# Minibinder variants against an Actinomycetes cupin domain-containing protein

Target sequence: MDLTPPRVRRFSSAIGDDAIRFGDGILIAPAFGKEANTTMSAYTSFLYAGARADLPASYAEVWVVLSGALRVGAGSDAVTVGAGDFVHVPEQAPGVVEALEDTTMVCVSMPAH

Starting binder: NRYEGYSPEEREEAAREQAEEMVKNFGPEEDDSAYFYLQFFYGADFTEAEIQRLMELMREMLAQ

Modelled complex:
Amino acid sequence: MDLTPPRVRRFSSAIGDDAIRFGDGILIAPAFGKEANTTMSAYTSFLYAGARADLPASYAEVWVVLSGALRVGAGSDAVTVGAGDFVHVPEQAPGVVEALEDTTMVCVSMPAH
Amino acid sequence: NRYEGYSPEEREEAAREQAEEMVKNFGPEEDDSAYFYLQFFYGADFTEAEIQRLMELMREMLAQ
Repeated sequence: MDLTPPRVRRFSSAIGDDAIRFGDGILIAPAFGKEANTTMSAYTSFLYAGARADLPASYAEVWVVLSGALRVGAGSDAVTVGAGDFVHVPEQAPGVVEALEDTTMVCVSMPAH
Repeated sequence: NRYEGYSPEEREEAAREQAEEMVKNFGPEEDDSAYFYLQFFYGADFTEAEIQRLMELMREMLAQ
């Protein structure tokens, strides 16, 4: 059994050349995930203005907007979130995300994936 | 694991359903991005063999 003490780890929100492309206009840069000894996952995402994606997922997330603005949700229940603010995207949340501007955000999800 | 306790038939159905979602977001020339996406977002849920099967299903769907 290896009982190393936990450590504070720093991550960049920068999107590098090895980012995962998703749909039209979305980039995903994993930070940490299913690795042993973590209960959550985190990644950074960049969305070009007008990019869209469906929401429903089997995990819940917090999205912290660093720059830009998003519309998140279904129909009249959708909310707008801009830089300096964040949203809770519950497990199985209906609707879509749409980038109203070029947007960078940090995403934290539970459980880890 | 979101598919823990599923029968082999249910796991195959889950892989096919995920492949249907993947083709909405990945084209025929984006195998690497699709694979890395599956590994990051579904690596706790599917085995490597199941990810490879899912990729095969995707390729078949995109070829139609």

All structures and binding changes below were computed from predicted interfaces, not measured.

## Helix 2 and the end of helix 1

Against the target, F41T/G43Y made for a far worse predicted binder than the starting design, the initial baseline. Binder F41, on helix 2, had packed against target I28, Y43, Y59 and H113, while binder G43 only grazed H113. The mutant could not be placed reliably, and neither mutation could be blamed alone.

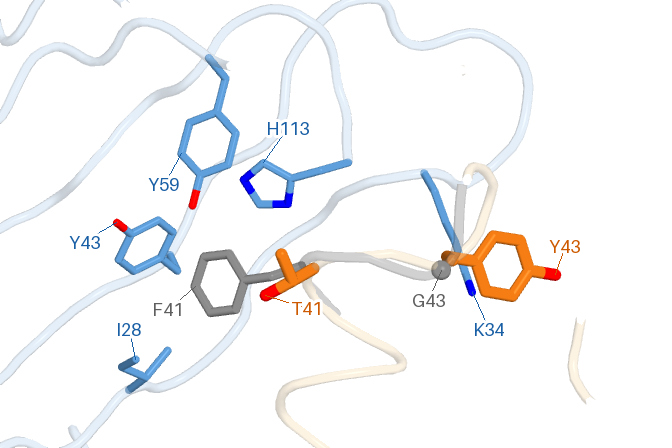
F41T/G43Y overlaid on the baseline pose near target I28, Y43, Y59 and H113, with old side chains gray, new ones orange and target residues blue. Here and below, any dashes link polar atoms that lie close in one sampled model; only those that persist from model to model count as bonds in the text.

There was reason to expect that N25G/A44G made binding much weaker. Binder N25, on helix 1, had rested on target F22 and shared a backbone hydrogen bond with target G23; binder A44 had touched target K34. No dependable pose emerged, perhaps because glycines remove packing and loosen helices.

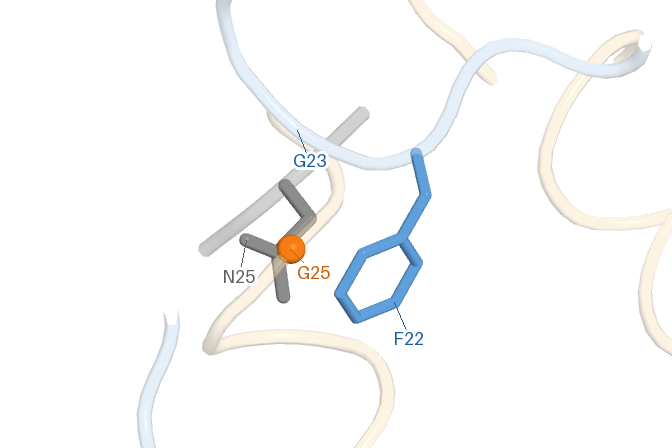
N25G beside target F22 and G23.

Following Y37Q, the binder was predicted to bind far more weakly, with no settled pose. Binder Y37, on helix 2, had lain against target F22 and I28, a hydrophobic patch that polar glutamine probably covered poorly.

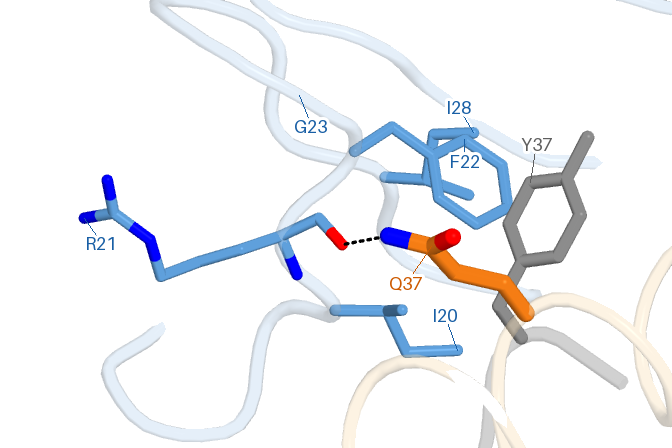
Y37Q near target F22 and I28.

A44T made for an essentially unchanged binder in the prediction and was not kept. Threonine retained the contact with target K34 and added target H113. Other contacts came and went, including a new salt bridge from binder K24 to target D54, without net benefit.

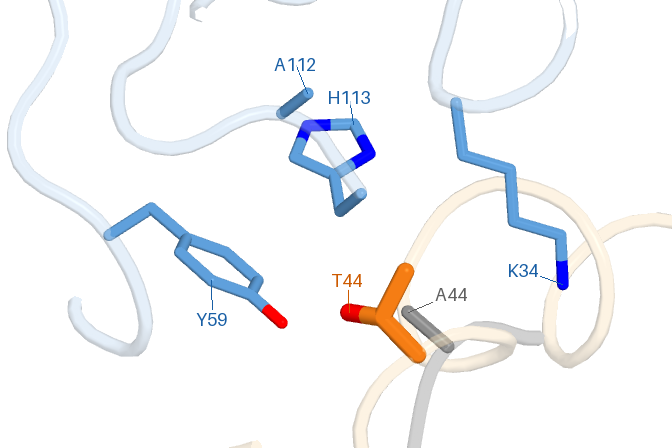
A44T near target K34, A112 and H113.

Binding was expected to be much weaker with F26I/G43E. Binder F26, in the loop after helix 1, had leaned on target F22. The mutant, whose placement was uncertain, both lost that ring and put a charged side chain near target H113; either could have been responsible.

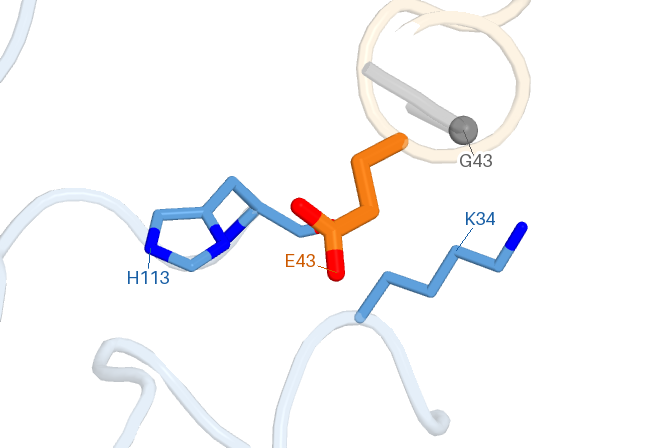
G43E overlaid on the baseline pose near target K34 and H113.

Following Y37I, the modelled binder bound far more weakly and lacked a credible pose. Isoleucine is hydrophobic, so the result suggested that target F22 and I28 also needed the reach or flat face of a ring.

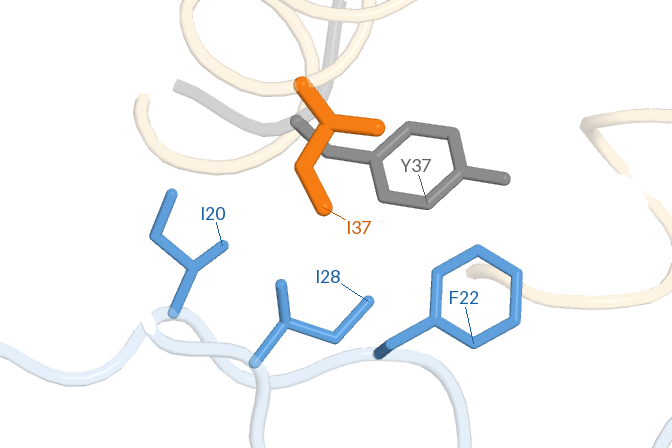
Y37I near target I20, F22 and I28.

N25S made for a far worse predicted binder, with no reliable pose. Serine could in principle keep the backbone hydrogen bond to target G23, which implied that the asparagine side chain itself mattered, possibly through packing against target F22.

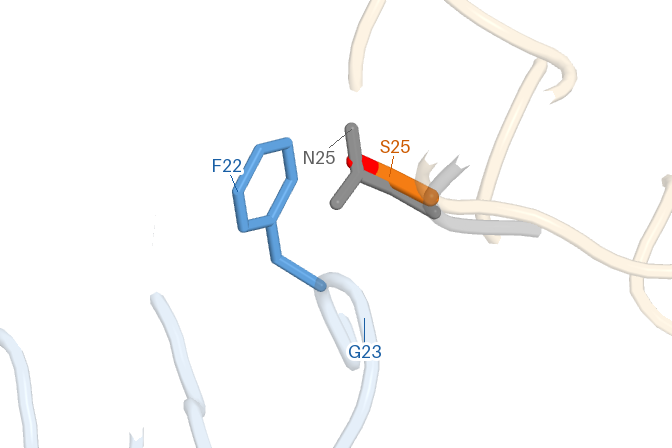
N25S beside target F22 and G23.

## Along the face of helix 2

There was reason to expect that S33W/A44Q weakened binding greatly. The small binder residues S33 and A44 had sat against target R21 and K34, respectively. Larger side chains may have crowded either end of the helix, but no trustworthy pose was available to show it.

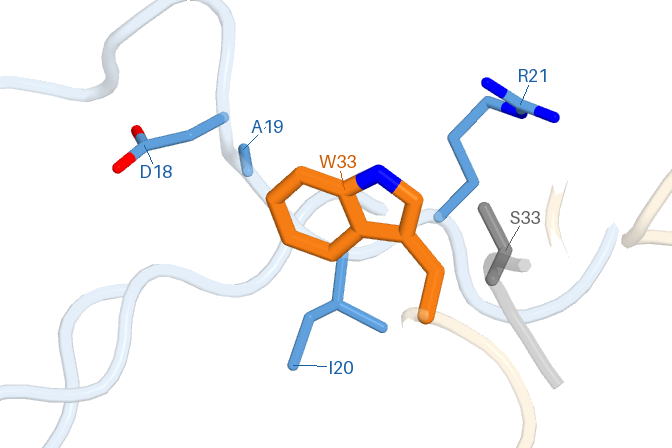
S33W near target D18, A19, I20 and R21.

Following Y37V/F41L, computed binding was far weaker and the pose unresolved. Both binder rings had met target I28, and their smaller aliphatic replacements probably left the surrounding hydrophobic surface underfilled. Their separate costs remained unknown.

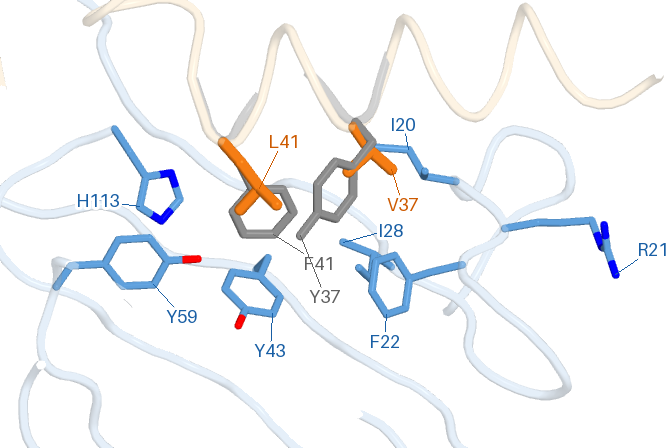
Y37V/F41L overlaid on the baseline pose near target F22, I28, Y43 and Y59.

Against the target, F40I made for a much worse modelled binder that found no convincing position. Binder F40 had nestled against target P30, Y43 and H113, with its backbone hydrogen-bonded to H113. A shorter, β-branched side chain presumably could not span those residues.

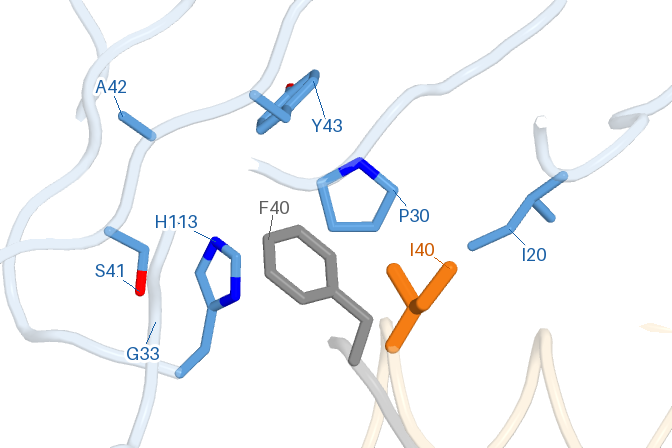
F40I overlaid on the baseline pose near target P30, Y43 and H113.

There was reason to expect that S33D/L54I made binding stronger, and this mutant became the baseline. Binder D33 kept serine's packing against target R21 and added a hydrogen bond to its backbone, while binder A44 gained contact with target H113. Binder position 54, on helix 3, had no lasting target contact before or after. An acid beside arginine was the likelier explanation, though the mutations were not separated.

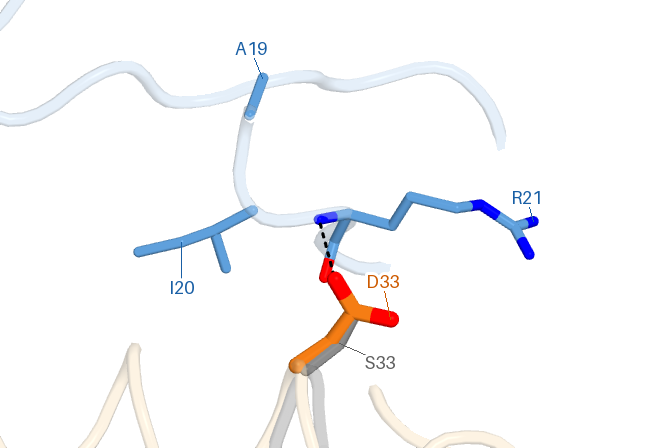
S33D beside target A19, I20 and R21.

Following F40H, the binder was predicted to bind far more weakly and could not be positioned with confidence. In the new baseline, binder F40 touched target F32 as well as P30, Y43 and H113. Histidine kept a ring, but one probably too small or polar for this site.

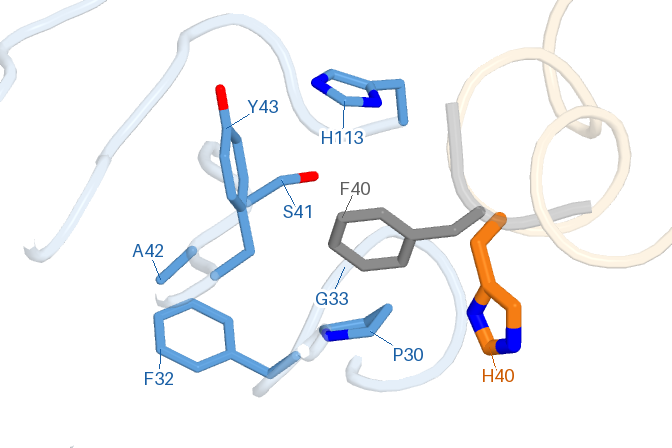
F40H near target P30, F32, Y43 and H113.

G43Y alone made for a far worse computed binder. Where glycine had only brushed the target, tyrosine packed against target K34, A112 and H113 and hydrogen-bonded to the K34 backbone. However, binder F40 and A44 lost their packing on target H113, and binder D33 its packing on target R21. The added bulk seemed to displace better contacts than it made.

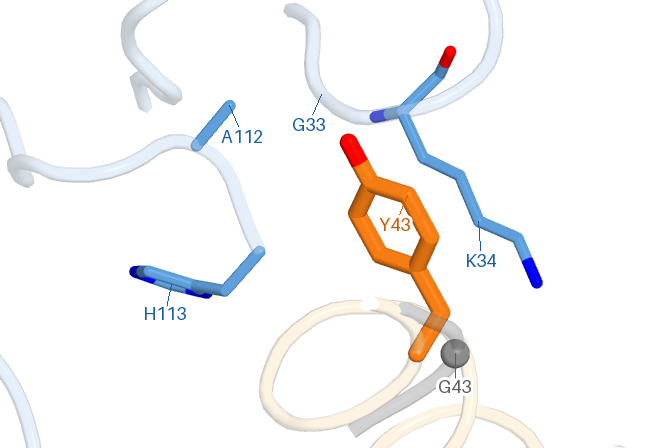
G43Y near target K34, A112 and H113.

Y37M was expected to make binding much weaker, and gave no dependable pose. Flexible, hydrophobic methionine joined glutamine and isoleucine as poor substitutes, strengthening the inference that target F22 and I28 favored an aromatic partner.

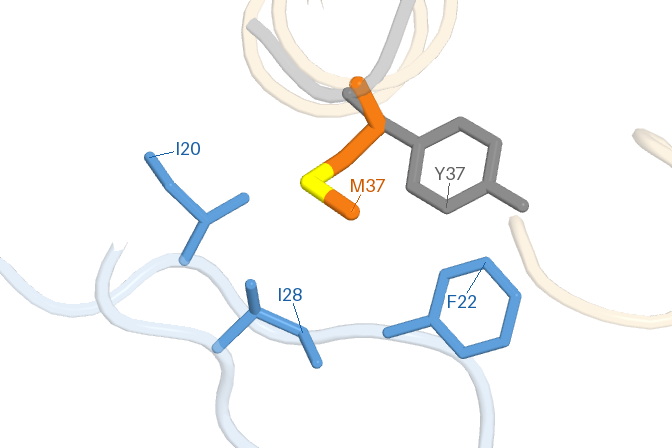
Y37M near target I20, F22 and I28.

## The edges of the interface

Following N25G/A44T, modelled binding was far weaker and the binder's placement unclear. A44T had been neutral in the starting design, so suspicion fell on N25G, which removed the side chain against target F22 and may have loosened the backbone bonded to target G23.

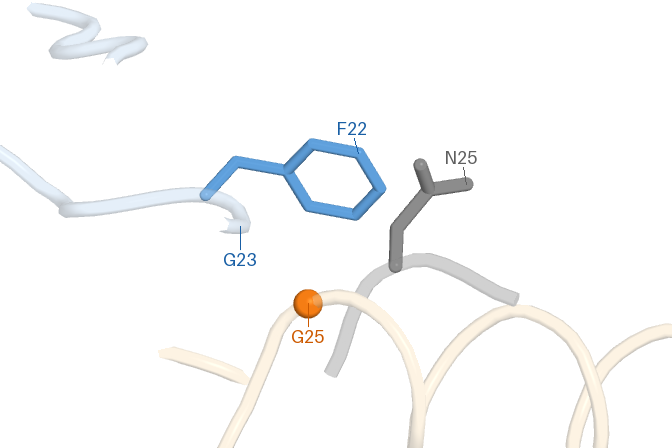
N25G beside target F22 and G23.

Against the target, E30D made for a better predicted binder and was carried into the baseline. Binder E30, in the loop before helix 2, had formed a salt bridge with target R21, whereas the shorter aspartate held no consistent contact. Elsewhere, binder D33 gained packing on target I20 and binder Y42 a hydrogen bond to target S58, while binder A44 lost its packing on target H113. The local contacts did not explain the gain.

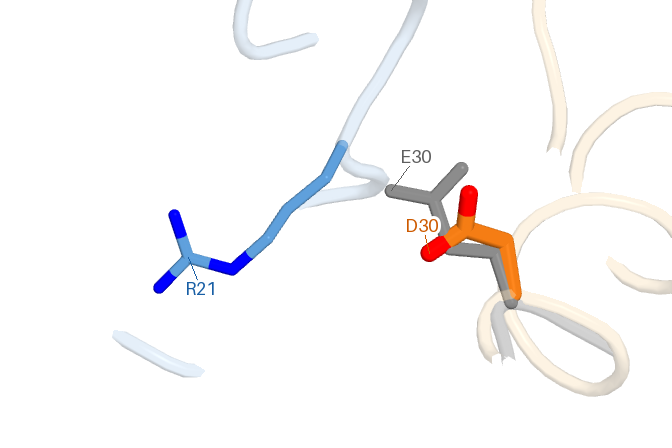
E30D beside target R21.

There was reason to expect that A44V made binding neither stronger nor weaker, so the baseline stayed. Valine packed against target K34 and H113, which alanine had only skimmed, and binder D30 formed a salt bridge with target R21. As with threonine, extra contact here appeared to add little.

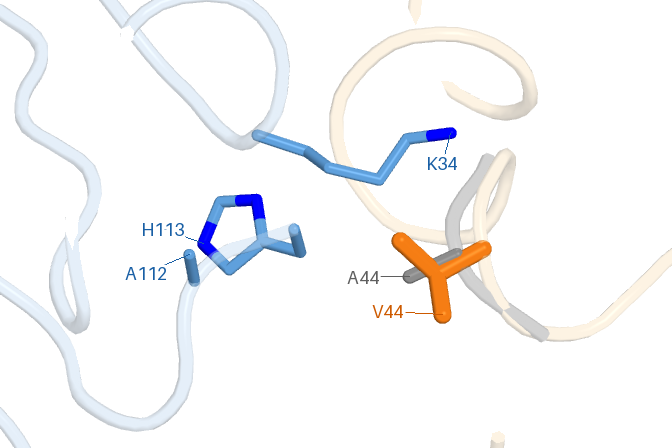
A44V near target K34, A112 and H113.

## The middle of helix 2

Following F40A, the binder was predicted to bind far more weakly. Alanine made only glancing contact with target I20, P30 and K34. The binder shifted, gaining contacts around target A53, D54 and P56 but losing packing on target I20 and the hydrogen bond to the target R21 backbone. The ring had apparently anchored the pose.

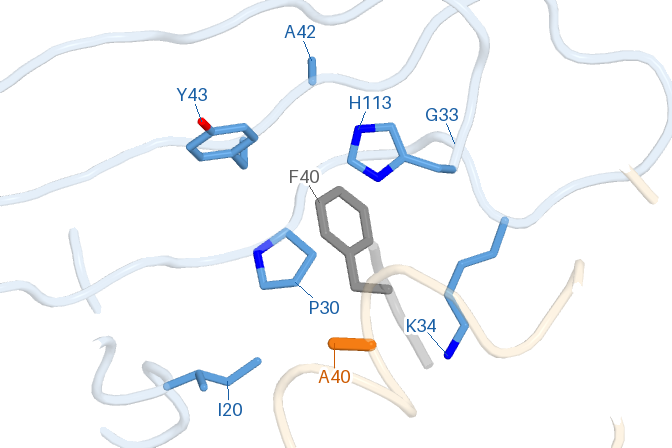
F40A near target I20, P30, Y43 and H113.

F36R made for a better modelled binder and became the baseline. Binder R36 kept phenylalanine's packing against target I20 and added a hydrogen bond to the backbone of target D18. Arginine plausibly suited this spot by pairing a long aliphatic stem with a hydrogen-bond-donating tip.

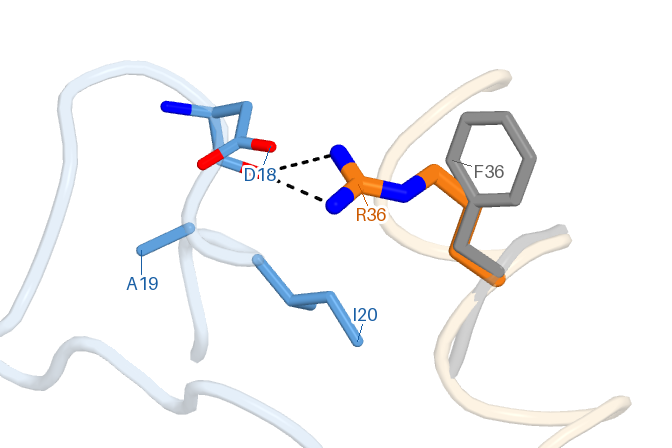
F36R beside target D18, A19 and I20.

## The whole interface

The best design carried E30D/S33D/F36R/L54I and was predicted to bind far better than the start, with a confidently modelled interface.

Final binder: NRYEGYSPEEREEAAREQAEEMVKNFGPEDDDDAYRYLQFFYGADFTEAEIQRIMELMREMLAQ

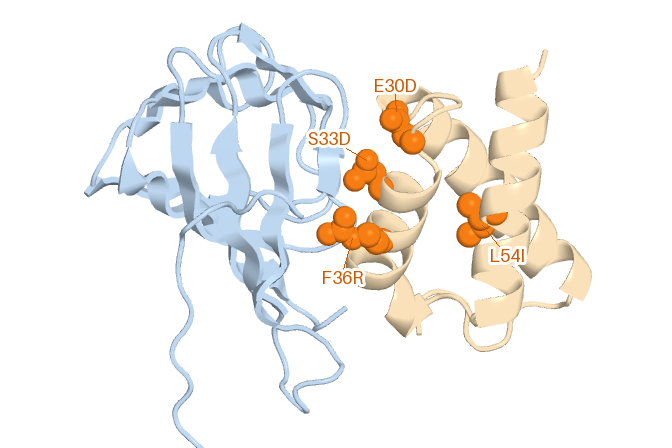
The final complex, with the target pale blue, the binder pale orange and side chains that differ from the start as orange spheres.

The predictions favored an aromatic core on binder helix 2: Y37 against target F22 and I28, and F40 against target P30, F32, Y43 and H113. Every replacement tried at either position was very costly. Binder F41 and F26 also packed their rings against the target, but were only mutated alongside other residues, so their importance was less certain. Binder position 25 favored asparagine, beside target F22 and G23.

Around that core, the predictions favored aspartate at binder positions 30 and probably 33, both salt-bridged to target R21 in the final model, and arginine at 36, reaching across target I20 to D18. Binder R2 and Y42 hydrogen-bonded to target S58 but were never varied. Binder position 44 accepted alanine, threonine or valine, and 43 was best left as glycine among the residues tried. The changes to avoid were stripping the core rings, shortening N25 and adding bulk at position 43, even where that bulk made new contacts.